# Side-chain replacements in a minibinder against a bacterial nitrite reductase

The binder covers a largely helical surface of bacterial nitrite reductase (cytochrome; ammonia-forming), where exposed phenylalanine and methionine side chains lie among basic and acidic residues.

Target sequence: MAGGRTEGSRGGHPAPDLELRNRALDELVALIHDLAASRTGGRSDEALAGARALQRKAQFMVDFVEAENSMGFHAPQEAARILGEAIDYARQGQLALRGELSPRP

Starting minibinder, 86 residues: PFNLLMEFSRLRSEGMSPEEIVETLGEMAIRAVREENGGVDEEEVREIVRRFVRALTPEGEEEEEEPDMERAMEAQDEFEELMDAA

Predicted structure:
């Protein structure tokens, strides 16, 4: 009989702003990898400047929410909005790199 | 390397008021610029730090005040320009 549930550890679901933070970090990591790949592929610093600015914005917003968390401030709607903006900035950076990446001639 | 936001966060987590943070973070930032460039305009750095801290700690008489991330980043960008000055 192959039935039965395998419930591993129980930690409950992360708090909503922790889930958004993890998503923002995932998008940041993706953008950082895309920037590194674009630079290795020969893109100049000027060509990457817009995506790099978006990466810096997203990173700053995530870092700020971490600082708010460590200081015990409880403003979950504001944290969620800031993290949503961070995700959006990181995705814009990824799209800018894809839109600026010409097909290999 | 010196990170303005990380030091701000640490000082605030220690219970410092915004005014205490401006003073302490300002001194740390002045030292960082001086070490990197050999010289520093201390009042310029203090003004940058003040704008950074005020952007991130809106005074609490209005419950709906939000941190001004764009102003904080502008101040941080100005600080980084001082760190990169030739």

Binder helices 1, 3 and 4 meet around target F60 and F64. Helix 1 extends toward target A67, M71 and F73, helix 4 passes target R56 and K57, and the loop before helix 4 reaches target R81.

All structures are computed, and every effect on binding reflects a calculated interface score rather than a measurement. Each variant is made from, and compared with, the incumbent, the best design so far. Replacements always refer to the binder.

## 1. M73->E

Predicted binding is stronger with M73->E in helix 4, and the variant becomes the incumbent. Like methionine, glutamate lies against target R56, K57 and F60, but it also forms salt bridges with the arginine and lysine. Adding complementary charge while keeping the packing probably explains the gain.

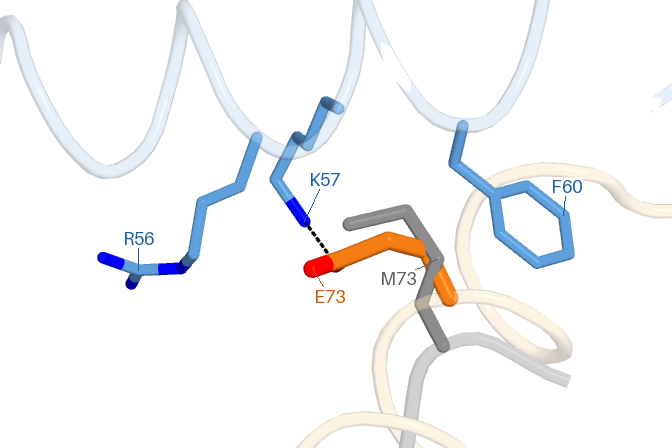
M73->E, with the old side chain in gray, the new one in orange, and target R56, K57 and F60 in blue. Only one of the repeated predictions is pictured each time, with dashes for its possible hydrogen bonds; the discussion ignores those that don't recur across predictions.

## 2. A72->V

A72->V in helix 4 is far inferior by the score. Alanine rests against target F60, whereas the valine variant cannot be placed reliably on the target. There may be too little room here for a branched side chain.

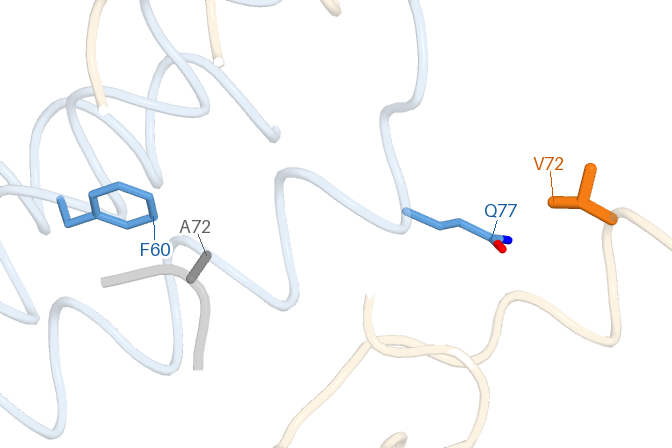
A72->V, overlaid on the earlier design's pose, with target F60 and Q77.

## 3. E73->Q

With E73->Q, the modelled interaction gets weaker. Glutamine still touches target R56 and F60 but loses the salt bridges to R56 and K57, and a new bridge from binder E70 to target K57 does not compensate. Since glutamine is close to glutamate in shape, charge appears to be what matters.

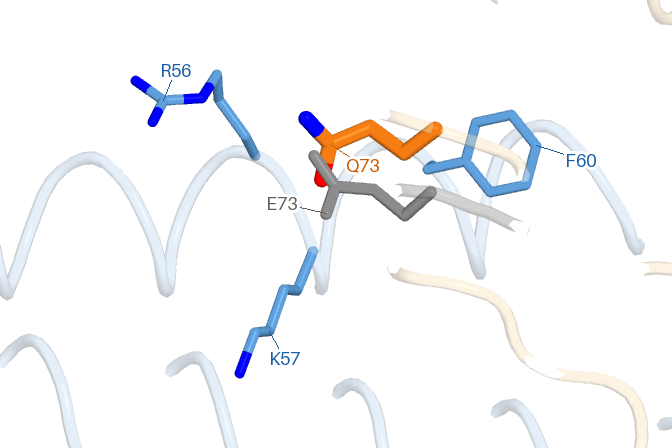
E73->Q beside target R56, K57 and F60.

## 4. E73->L and E74->D

Together, E73->L and E74->D are expected to hurt binding. Leucine keeps contact with target K57 and F60 but cannot form salt bridges, and the shorter aspartate gives up the bridge from binder E74 to target K57. Lost charge pairing is the likely cause, although the share of each replacement is unknown.

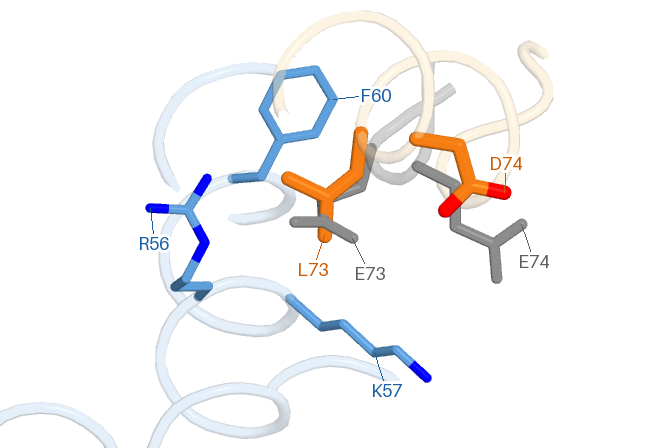
E73->L and E74->D with target R56, K57 and F60.

## 5. L5->F

L5->F in helix 1 makes predicted binding much weaker. Leucine fits against target F60, D63 and F64, while phenylalanine leaves the arrangement of the complex uncertain. Both are hydrophobic, so the size or rigidity of the ring may be the obstacle.

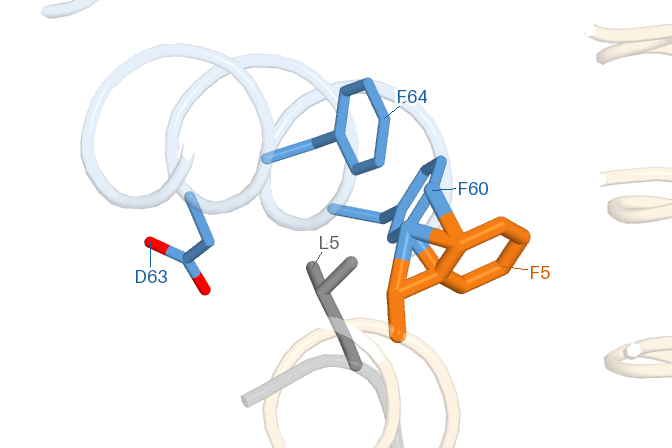
L5->F near target F60, D63 and F64.

## 6. R12->L and F52->M

The variant carrying R12->L in helix 1 and F52->M in helix 3 is markedly inferior by the score. In the incumbent, R12 forms a salt bridge with target E68 and leans on target F73, while binder F52 meets target F60. The variant has no dependable docked structure, and the missing charge, the missing ring or both could be responsible.

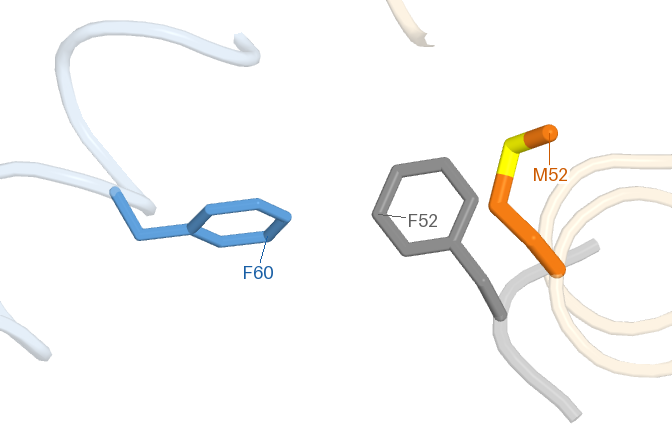
F52->M, superimposed on the earlier design's pose, with target F60.

## 7. S9->A and E73->M

Combining S9->A with E73->M greatly weakens the modelled interaction. In helix 1, serine only grazes target A67, E68 and M71, and alanine settles against A67. Methionine forfeits the salt bridges to target R56 and K57, and binder E70 loses its hydrogen bond to target Y89. The return to methionine probably explains part of the decline, but alanine may also contribute.

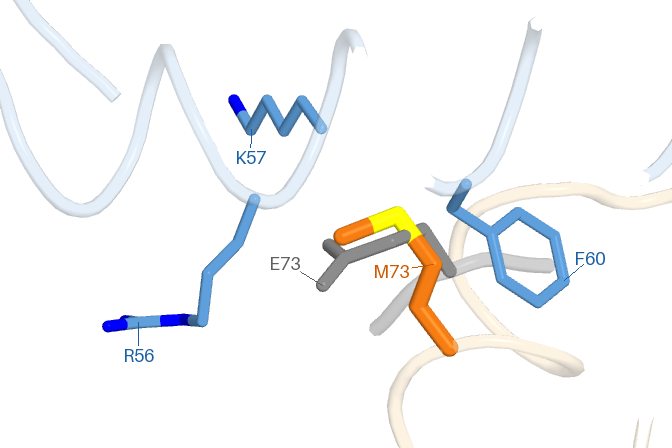
E73->M alongside target R56, K57 and F60.

## 8. A72->F

A72->F is expected to hurt binding severely. Alanine's contact with target F60 gives way to a complex that cannot be modelled with confidence. Phenylalanine could in principle pair with that ring, but this result and the valine result suggest a space too tight for larger side chains.

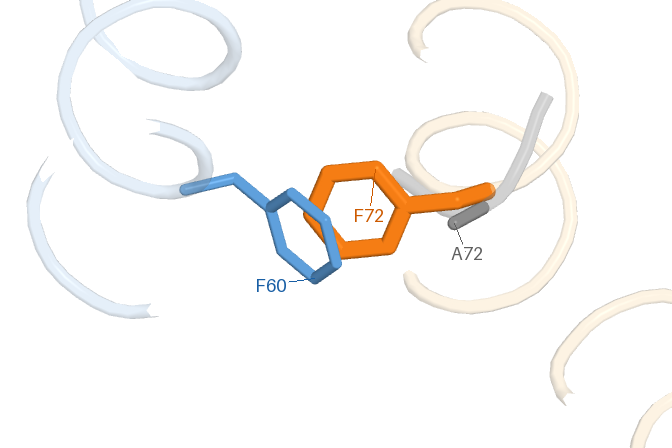
A72->F and target F60, with the variant laid onto the earlier design's pose.

## 9. E66->W and P67->K

Predicted binding is far weaker after the loop replacements E66->W and P67->K. The incumbent's E66 forms a salt bridge with target R81 and its P67 touches target E78, but the variant's contacts cannot be assigned reliably. Added bulk, positive charge near target R81 and the loss of proline's rigidity are all possible causes.

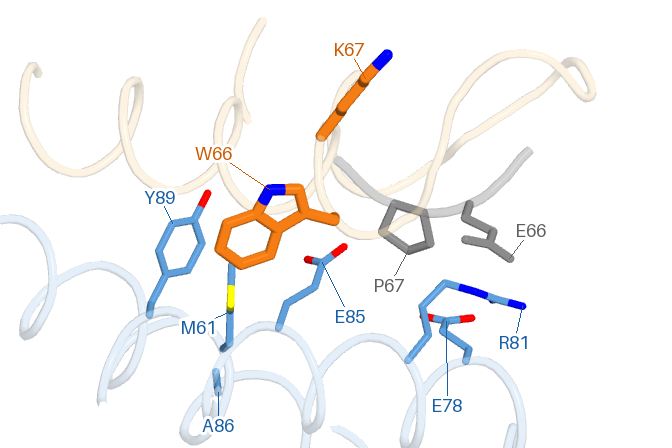
E66->W and P67->K, overlaid on the earlier design's pose, with target M61, E78, R81, E85, A86 and Y89.

## 10. E66->P

E66->P leaves predicted binding essentially unchanged, and the incumbent stays. Proline gives up the salt bridge and only brushes target R81. That bridge therefore seems dispensable, as charge pairs on mobile loops often are.

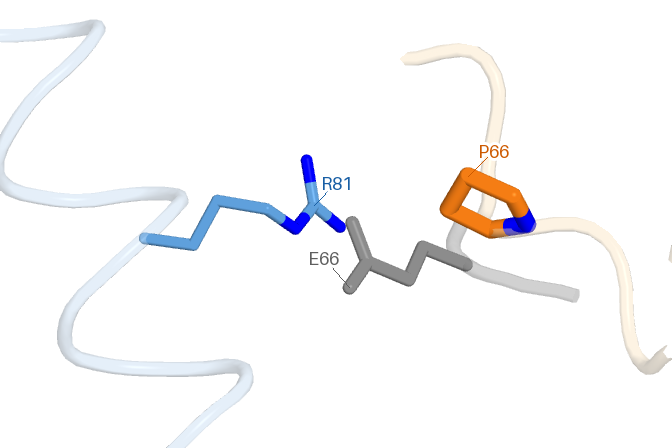
E66->P next to target R81.

## 11. L5->N and E66->Q

The pairing of L5->N with E66->Q is inferior by the score. Asparagine still meets target F60 and F64 but no longer D63, while glutamine exchanges the salt bridge to target R81 for a hydrogen bond. Because position 66 tolerates proline, the likelier cost is placing polar asparagine against aromatic rings.

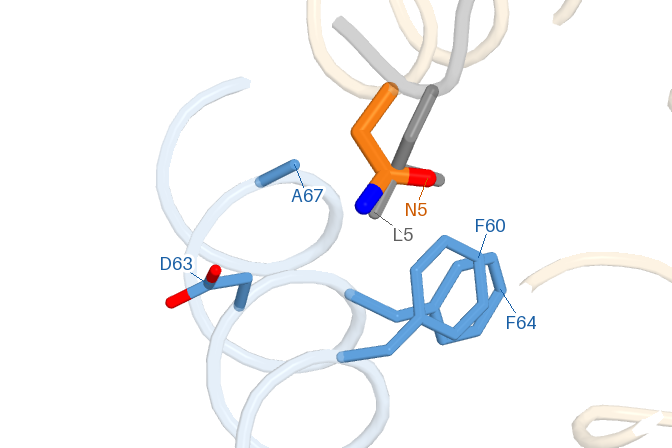
L5->N with target F60, D63, F64 and A67.

## 12. E66->Y

The modelled interaction is about as strong with E66->Y as without it, and the replacement is not kept. In place of the salt bridge, tyrosine lies along target R81, I82 and E85 and hydrogen bonds to E85. A broader contact surface thus need not bring a predicted advantage.

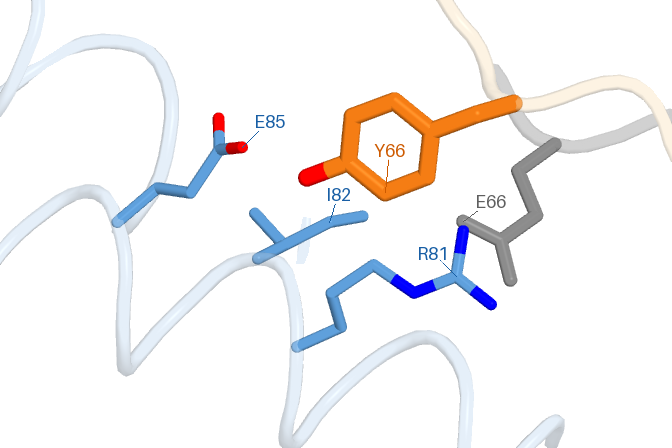
E66->Y beside target R81, I82 and E85.

## 13. M69->L and E70->D

With M69->L and E70->D in helix 4, the design is superior by the score and becomes the incumbent. Leucine retains methionine's contacts with target F60, M61, F64 and I82. Aspartate keeps the hydrogen bond to target Y89 and newly engages target K57 through packing, a salt bridge and a backbone hydrogen bond, while binder P67 loses touch with target E78. The links to K57 plausibly account for the gain, but neither replacement is tested alone.

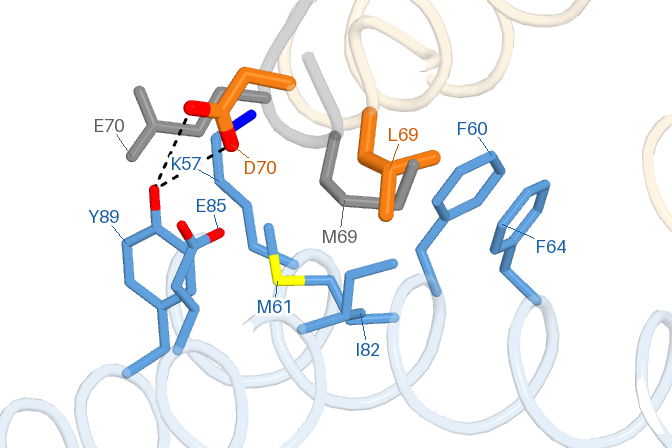
M69->L and E70->D among target K57, F60, M61, F64, I82, E85 and Y89.

## 14. R12->E and L69->I

R12->E together with L69->I makes the modelled interaction much weaker. Position 12 loses its contact with target F73 and its salt bridge to target E68, which now faces a like charge. Isoleucine has the same partners as leucine, yet target K57 loses its backbone hydrogen bond with binder D70 and its bridge with binder E74. Charge reversal is a plausible cause, though isoleucine's branching may also disturb helix 4.

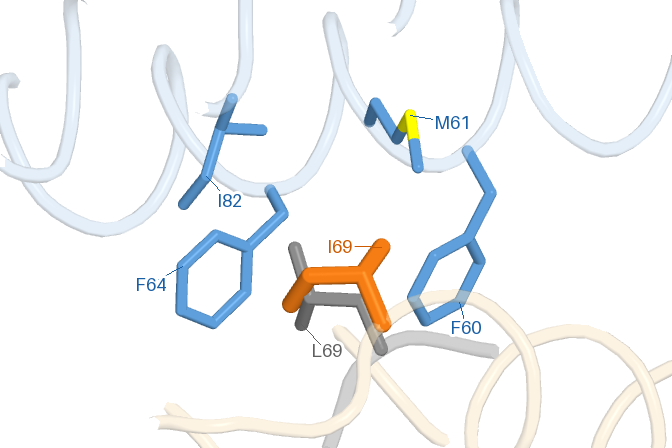
L69->I with target F60, M61, F64 and I82.

## 15. D70->W

Predicted binding weakens with D70->W. Tryptophan lies against target K57 and Y89 and preserves the backbone hydrogen bond, but lacks aspartate's salt bridge to K57 and hydrogen bond to Y89. Binder E73 and E74 lose bridges to target R56 and K57, respectively, and binder L69 parts from target M61. The large ring seems to unsettle its neighbours as well as removing a charge.

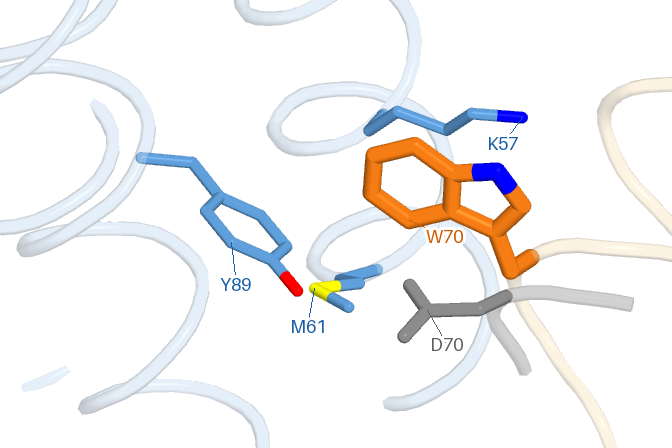
D70->W near target K57, M61 and Y89.

## 16. S9->E and E66->P

S9->E combined with E66->P is expected to help binding, and both pass into the incumbent. Where serine scarcely reaches the target, glutamate rests on target A67 and E68, and binder S13 gains contact with target F73. Proline again drops the bridge to target R81. Its neutrality in variant 10 points to S9->E as the likelier source of the gain, perhaps because added packing outweighs the like charge of target E68 nearby.

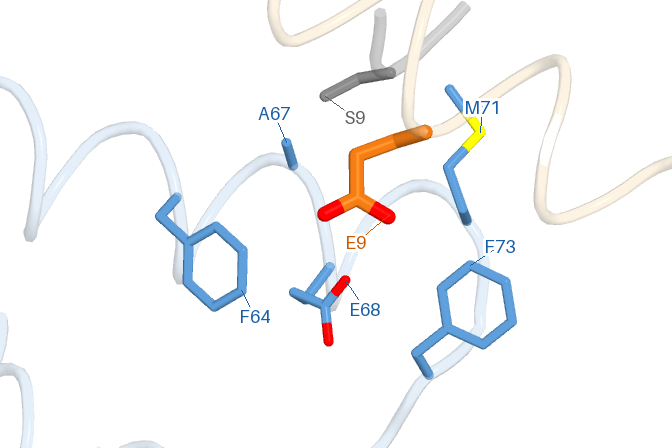
S9->E with target F64, A67, E68, M71 and F73.

## 17. E36->Q and T57->M

By the score, E36->Q in helix 2 and T57->M in a loop make no appreciable difference, so neither is retained. These positions have no persistent contact with the target before or after replacement, which is consistent with the result.

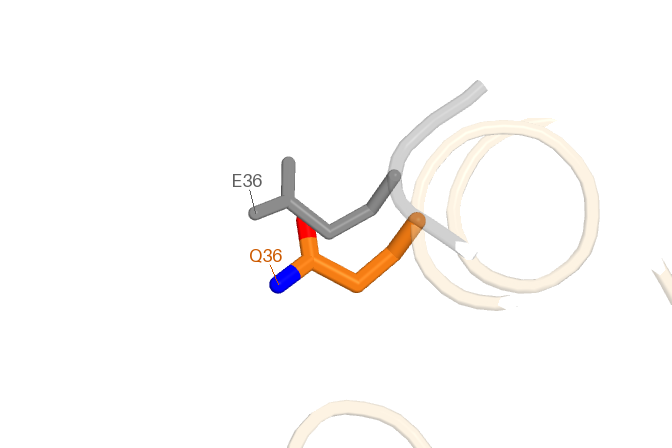
E36->Q, with no target residue close enough to be drawn.

## 18. R10->A and A72->G

The combination of R10->A and A72->G leaves predicted binding far weaker. Binder R10 only skims target M71 in the incumbent, whereas A72 sits against target F60, and the variant yields no trustworthy placement. Glycine removes the contacting methyl group and tends to destabilize helices, making it the more obvious suspect, but a role for the arginine cannot be excluded.

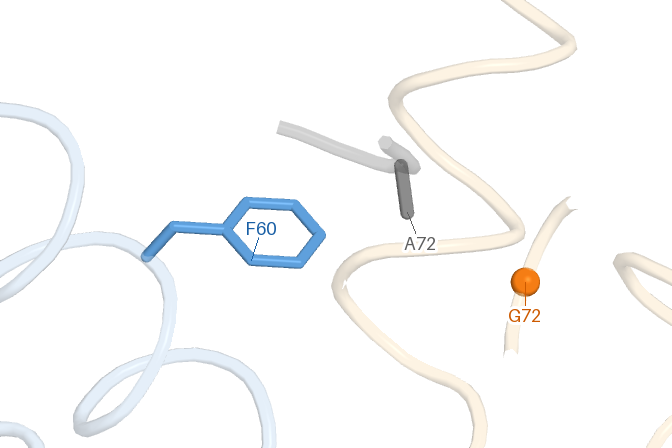
A72->G, superimposed on the earlier design's pose, with target F60.

## 19. E65->G

E65->G is expected neither to help nor to hurt, and the incumbent is unchanged. Neither glutamate nor glycine makes lasting contact with the target from this loop position, so there is probably little to lose or gain.

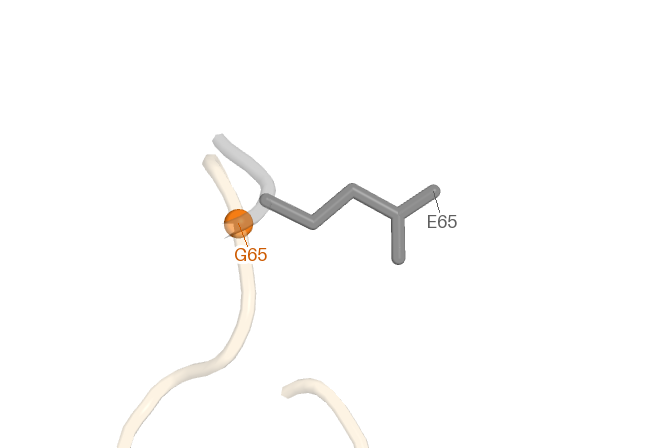
E65->G, with no target residue near enough to appear.

## The final design and the target's preferences

Variant 16 is the best design overall, carrying S9->E, E66->P, M69->L, E70->D and M73->E. Its predicted binding is much stronger than that of the starting design, and its interface is modelled with confidence.

Final sequence: PFNLLMEFERLRSEGMSPEEIVETLGEMAIRAVREENGGVDEEEVREIVRRFVRALTPEGEEEEEPPDLDRAEEAQDEFEELMDAA

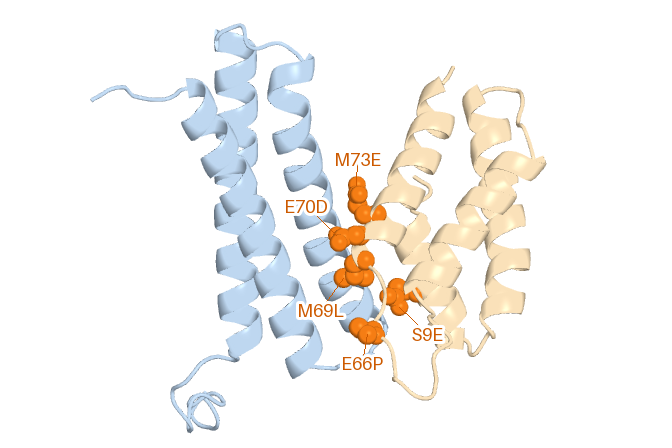
The whole final complex, with the target in pale blue, the binder in pale orange, and side chains that differ from the start as orange spheres.

The predictions favor a closely fitted hydrophobic centre over target F60 and F64, supplied by binder L5, F52, L56, L69 and A72. Shape appears to matter alongside hydrophobicity. Alanine is preferred at position 72, where larger residues are strongly disfavored and glycine is suspect. Leucine is preferred at position 5 over an aromatic or, less certainly, a polar residue. Leucine also suits position 69, although that evidence comes from paired replacements.

Beside this centre, the predictions favor acidic side chains on helix 4 facing target R56 and K57. Binder E73 is the clearest case, supported by D70, E74 and D77, with D70 also reaching target Y89. Uncharged replacements at positions 70 and 73 are best avoided.

On helix 1, the favored design keeps R12 against target E68 and F73 and places glutamate at position 9 against target A67 and E68, though neither choice is tested in isolation. Binder positions 36, 57, 65 and 66 tolerate change, but replacing E66 and P67 together with tryptophan and lysine is strongly disfavored. Overall, the predictions reward preserving the snug fit around the target's phenylalanines while matching the basic patch next to them.